A tryptophan in a loop of the target, a YdhG-like domain-containing protein from the Terrabacteria group, lay against both helices of a 67-residue minibinder. Every structure and binding outcome described here was computed, and none was measured.

Target sequence: MWKCPKCGREFKNTNQNHFCGEKPGTVEEYILLQDDEKQADLFLVRQILKQSLPEAEERISWSMPTYWKNHNILHFAASRKHIGFYPGPEAVEEFKEELKGYSVDKGTIRIPYGRVDIELIKRIAQWCWDTGNHA

Starting binder: SLLLRRRIRRVLERRLPLVKAAYEEYADDPVEMDQVKESMVEKLGQAGVTATKAEAAEIAKEILAEQ

Structure prediction before any mutation:
Amino acid sequence: MWKCPKCGREFKNTNQNHFCGEKPGTVEEYILLQDDEKQADLFLVRQILKQSLPEAEERISWSMPTYWKNHNILHFAASRKHIGFYPGPEAVEEFKEELKGYSVDKGTIRIPYGRVDIELIKRIAQWCWDTGNHA
Amino acid sequence: SLLLRRRIRRVLERRLPLVKAAYEEYADDPVEMDQVKESMVEKLGQAGVTATKAEAAEIAKEILAEQ
């Protein structure tokens, strides 16, 4: 039994990885909890998505930033070396030629920090909105 | 039941990217994993499948082990 000296939460393993402190309730709080060097790109992605999906609600779902209107449209998350962008498998297939420079999987696009493509994210988000894509 | 497990699997396999991402980041964080499990149950409910967090998590782990 180990109690984090910073936040007081108890875990089975010493120095167990965790969100230290309160769980973020907003996308802004989520981003501010990430390492400083990641925040600029995360805020950029958020800005693009808010502008591209003005009618969508921001929320936390799957423990990650999510854009929602009657259903989850798409998500993004901070990982150690990249931003995970999750617009769903149909979106990844639709944009596969433009995504050749990125590491992708079914429904997953891995965007290294420093490599955010503003126009590409905008077009993917608009496509998800226009088609009613569920992610 | 086997029918319930098959229904859960079908729904979660279509959301494999989110399942993989969430477990990769949060497997050892029980607070965040509870929210992930809640999201799985919500998605299952939208598909007409009533399942507990434990049932959803069991199937999610099985899918991930097959990867």

That tryptophan, target W62, touched binder L18 and V19 in the first helix and V36, S39 and M40 in the second. Each candidate was made from the reference, the best design so far, and compared with it.

The first candidate carried S39→G in the second helix, where serine had touched target W62 and hydrogen-bonded to its backbone and to target S61. The mutation was predicted to weaken binding greatly. The complex could no longer be modelled reliably, perhaps because glycine both removed the hydroxyl and loosened the helix.

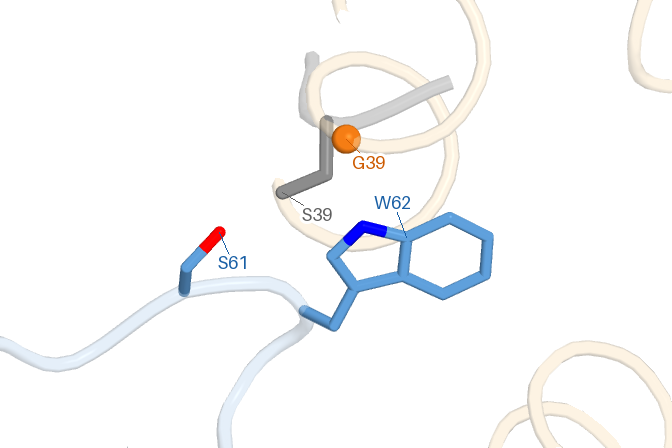
S39→G beside target S61 and W62, with the old side chain gray, the new one orange and target residues blue. Each close-up shows one of several predicted models, with close polar atoms joined by dashes; the text follows the consensus of the predictions, so the two can differ.

One turn earlier, Q35→M replaced a glutamine that hydrogen-bonded to target S63 and the backbone of W62. This candidate underperformed in silico. Methionine rested against target K23 and S63, but nonpolar contact apparently could not repay the lost hydrogen bonds.

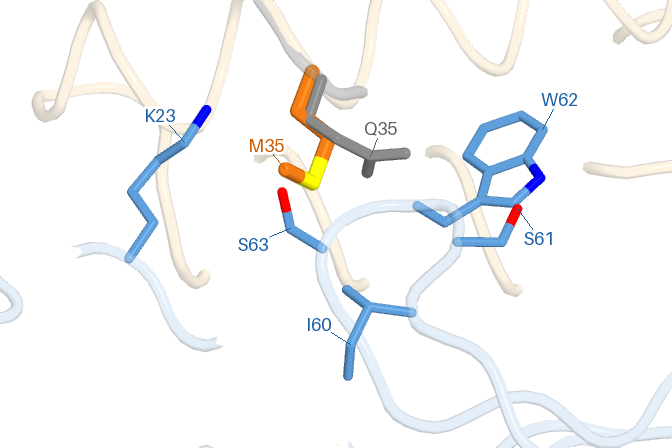
Q35→M with target K23, W62 and S63.

In the first helix, P17→N changed a proline lying against target G107. Predicted binding was essentially unchanged. Asparagine added a hydrogen bond to that glycine's backbone, possibly offset by lost contacts with target M64 and F19 elsewhere.

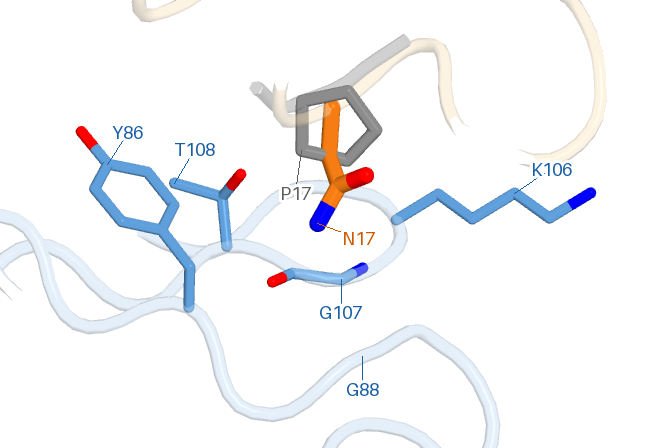
P17→N near target Y86 and G107.

M40→Y put an aromatic ring where a second-helix methionine had touched target W62. The predicted effect was negative. Tyrosine still met the tryptophan, though its rigid ring may have fitted less comfortably than a flexible chain.

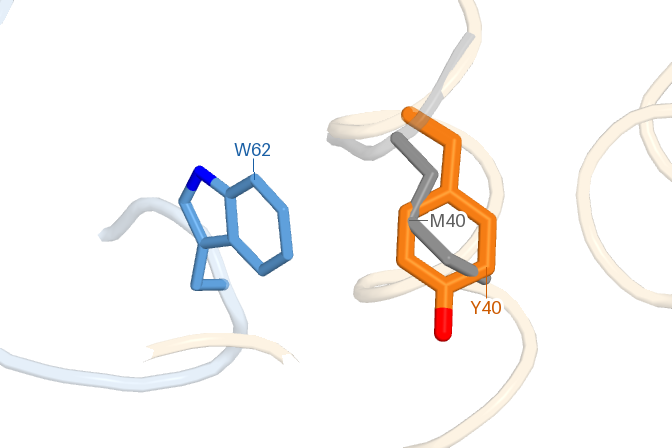
M40→Y beside target W62.

Farther along that helix, K43→E reversed the charge of a lysine that only grazed target A135. The candidate was a far better predicted binder and became the reference. Glutamate lay against target W62 and hydrogen-bonded to N72, suggesting that a nearly idle position had become a useful extension of the interface.

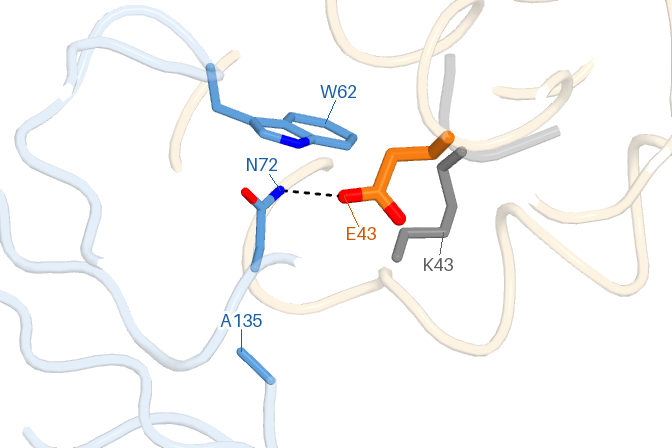
K43→E with target W62, N72 and A135.

With E43 carried forward, A22→W enlarged a first-helix alanine that scarcely reached target W62. It underperformed in silico. The new ring contacted target S63 and M64, but binder Y26 lost its hold on S63, so the added bulk probably displaced an existing interaction.

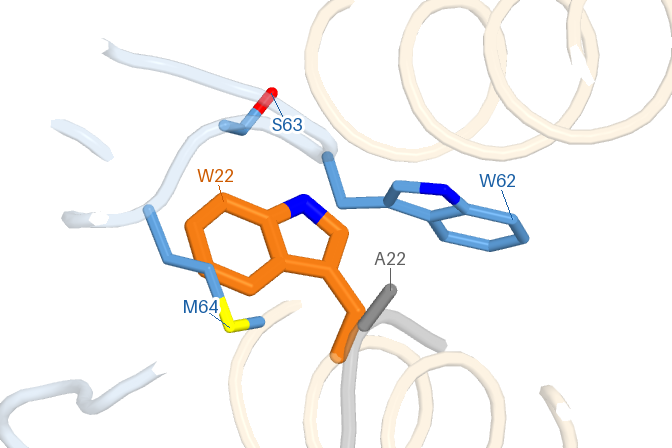
A22→W beside target W62, S63 and M64.

L18→P altered a first-helix leucine nestled among target W62, M64, H75 and Y86. The predicted effect was strongly negative. Proline reached only W62 and M64. It probably left this hydrophobic patch underfilled and, lacking a backbone amide hydrogen, may also have distorted the helix.

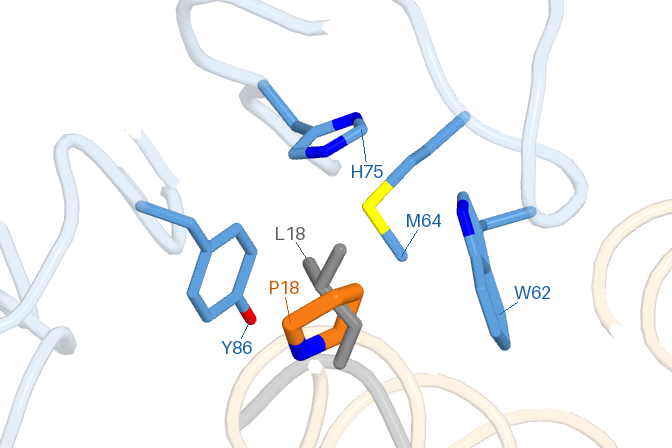
L18→P among target W62, M64, H75 and Y86.

Early in the second helix, E32→Y replaced a glutamate that touched target K23 and hydrogen-bonded to S63 through both side chain and backbone. This candidate outperformed the reference in silico and took its place. Tyrosine kept the backbone bond and lay against target F19 and S63, while binder D28 regained a backbone bond to target Q16. An uncharged residue may have suited the neighborhood of the phenylalanine better.

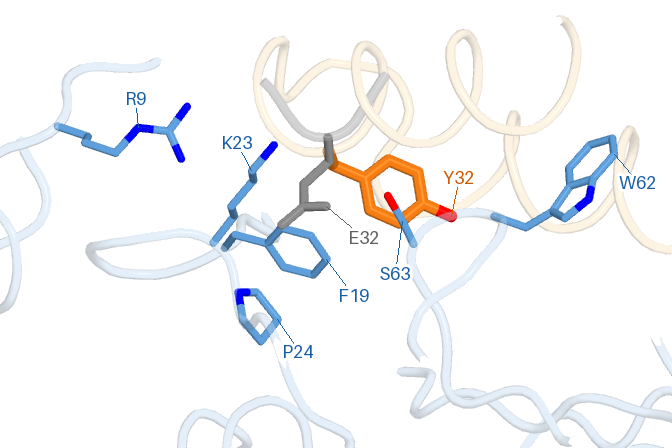
E32→Y with target F19, K23 and S63.

On the design bearing Y32 and E43, Q35→E exchanged the amide bonded to target W62 and S63 for a carboxylate. The predicted effect was neutral. Those hydrogen bonds gave way to a salt bridge with target K23, which seemingly supplied the compensation that methionine had not.

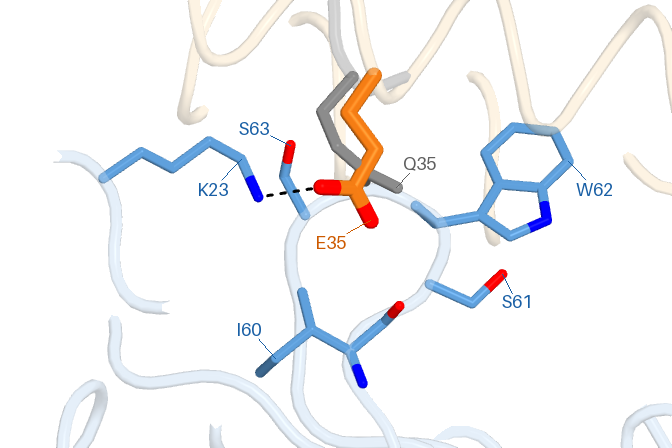
Q35→E near target K23, W62 and S63.

M40→A shortened the methionine resting on target W62. The result was a poorer predicted binder. Alanine still touched the ring but presumably covered less of it. Together with the tyrosine result, this suggested a need for both reach and flexibility.

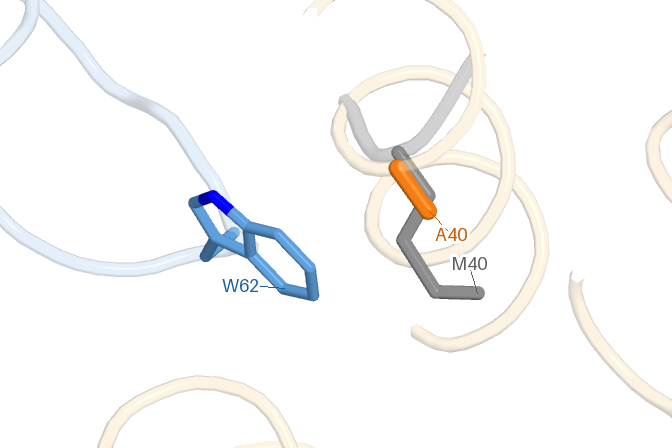
M40→A next to target W62.

A22→W was then tried on the current reference, where the alanine again only brushed target W62. This time it was predicted to weaken binding greatly. Tryptophan touched target S63 and M64 and bonded to the W62 backbone, yet binder Y32 and Q35 lost hydrogen bonds to S63. New contacts again seemed to come at their neighbors' expense.

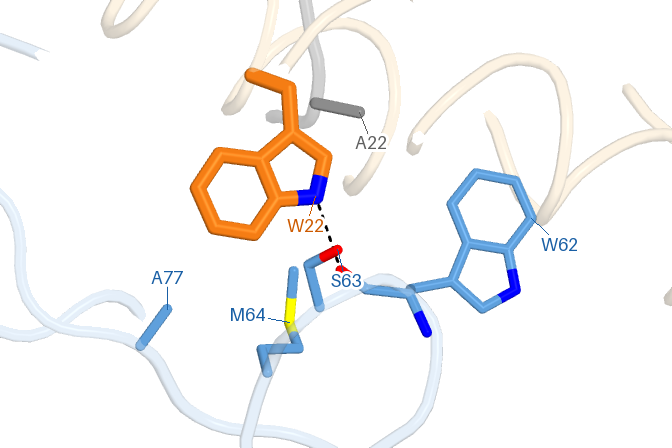
A22→W with target W62, S63, M64 and A77.

In the binder's connecting loop, D29→K reversed the charge of an aspartate that formed a salt bridge with target R9, touched H18 and bonded to the F19 backbone. Predicted binding stayed about level. Lysine found no lasting partner, and the contacts did not explain why their loss cost so little.

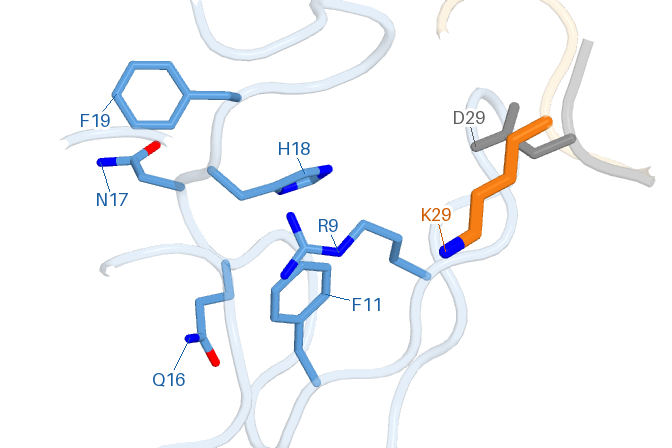
D29→K near target R9, H18 and F19.

Y32→A removed the ring lying against target F19 and S63. The candidate roughly matched the reference in silico. Alanine kept the F19 contact and the backbone bond to S63, so the earlier gain may have owed more to removing glutamate than to adding a ring. The reference retained tyrosine.

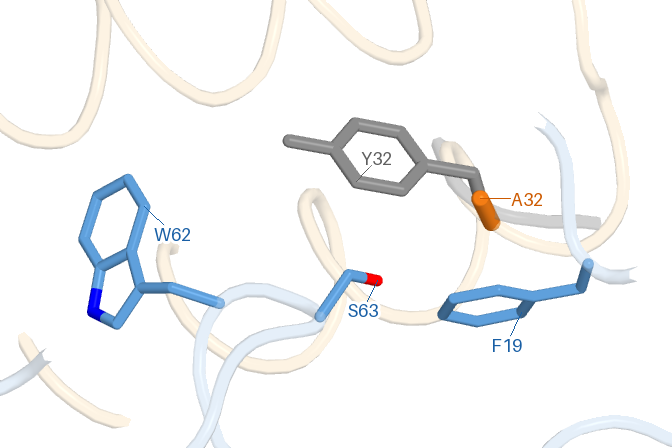
Y32→A beside target F19, W62 and S63.

D28→H changed a loop aspartate whose backbone hydrogen-bonded to target Q16. It made little difference to predicted binding. Histidine instead touched target N17, H18 and F19, apparently an even trade.

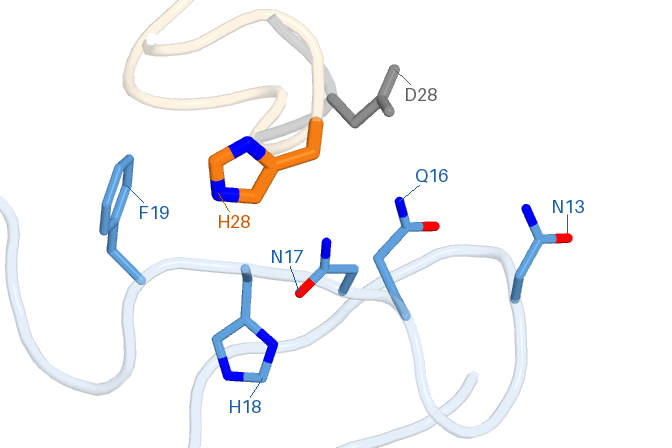
D28→H with target Q16, N17, H18 and F19.

In the first helix, R15→H replaced an arginine that touched target W62 and bonded to the backbone of A135. The mutation was predicted to strengthen binding and was carried forward. Histidine kept only the W62 contact, but binder E25 gained contacts with target Q16 and N17, and binder Y26 bonded to the backbone of target A78. The benefit may therefore have come indirectly, from a change in how the binder sat.

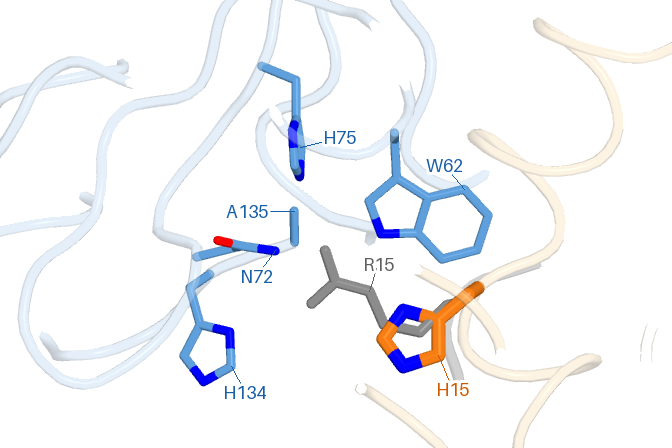
R15→H near target W62 and A135.

With H15 in place, Y26→M replaced the loop tyrosine that touched target N17 and H18 and bonded to A78. The predicted effect was negligible. Methionine lay against target F19 instead, and hydrogen bonds from binder E25 to target S79 and binder D28 to target Q16 perhaps balanced the losses.

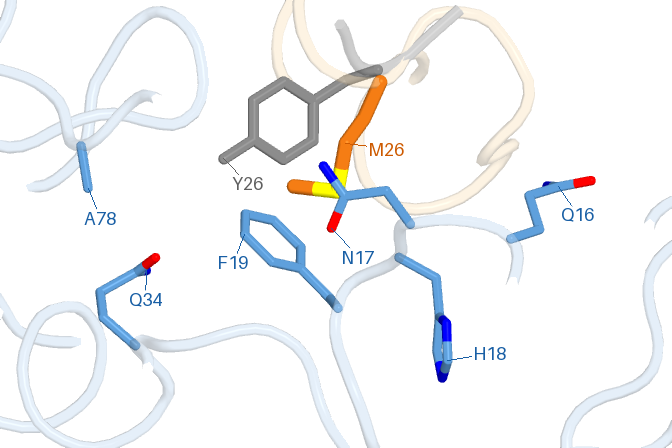
Y26→M among target N17, H18, F19 and A78.

P17→Y introduced a large side chain where proline met target G107. The candidate performed much like the reference in silico. Tyrosine also reached target Y86, G88 and P89, but, as with asparagine here, binder L18 lost touch with target M64, possibly cancelling any gain.

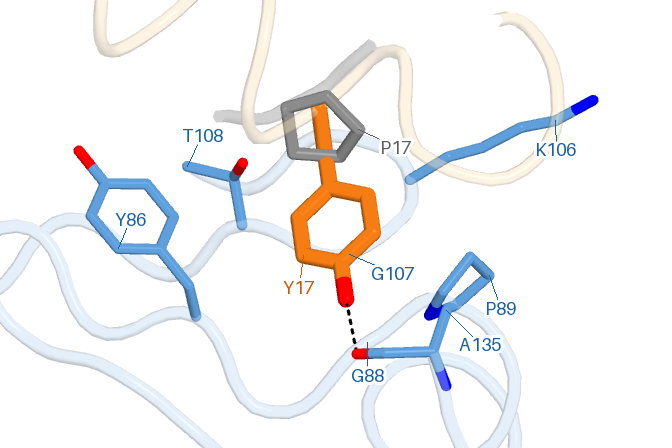
P17→Y with target Y86, G88, P89 and G107.

Y32→I substituted a branched side chain for the tyrosine on target F19 and S63. It gave a poorer predicted binder. Isoleucine kept the same contacts that alanine had, so loss of the ring alone was an unlikely cause. Branching close to the backbone may have suited this helical position badly, although alanine had been tested on an earlier reference.

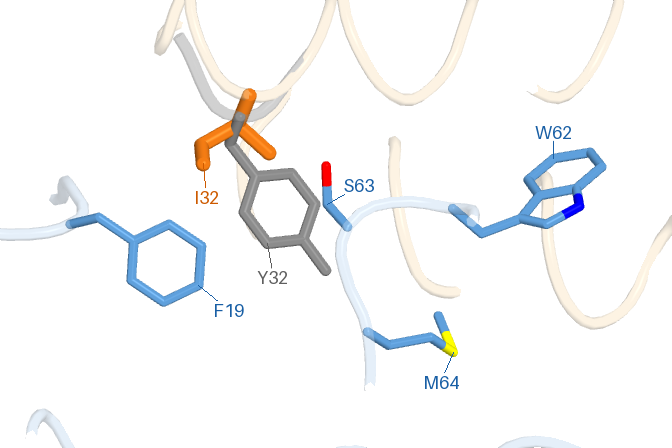
Y32→I beside target F19 and S63.

D29→E lengthened the loop aspartate that paired with target R9 and contacted F11, H18 and F19. Predicted binding hardly moved. Glutamate preserved the salt bridge and touched F19 without the hydrogen bond. Like the lysine result, this pointed to a permissive position.

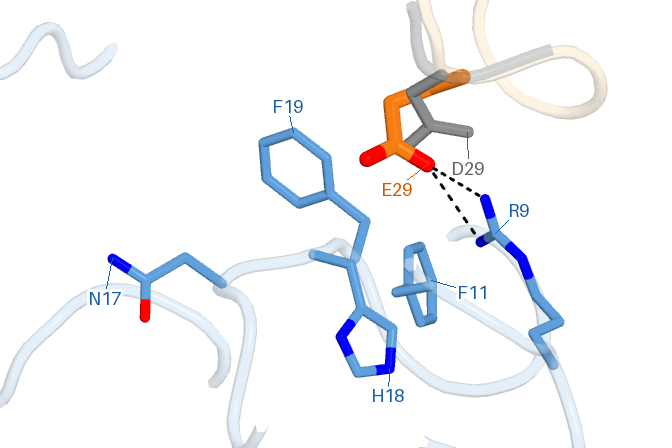
D29→E near target R9, F11, H18 and F19.

The best design overall carried R15→H/E32→Y/K43→E. It was a far better predicted binder than the starting design, and its interface was modelled with confidence.

Final binder: SLLLRRRIRRVLERHLPLVKAAYEEYADDPVYMDQVKESMVEELGQAGVTATKAEAAEIAKEILAEQ

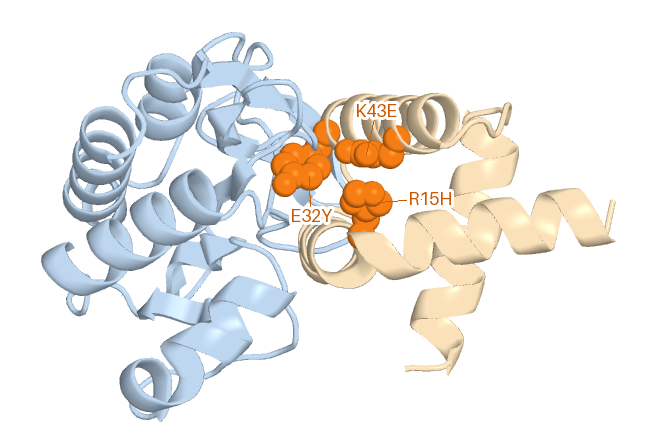
The whole final complex, with the target pale blue, the binder pale orange and side chains that differ from the start as orange spheres.

The predictions favored a binder that enclosed target W62 and offered polar partners to the loop around it. On the binder, this meant leucine at 18 for the hydrophobic patch, flexible methionine at 40, hydrogen-bonding serine at 39, and glutamine or glutamate at 35. Glutamate was preferred to lysine at 43, where it reached target W62 and N72, and histidine to arginine at 15. Position 32 accepted tyrosine or alanine, while 17 and loop positions 26, 28 and 29 tolerated the substitutions tried. The predictions disfavored proline at 18, glycine at 39, tryptophan at 22, isoleucine or glutamate at 32, methionine at 35, and either alanine or tyrosine at 40.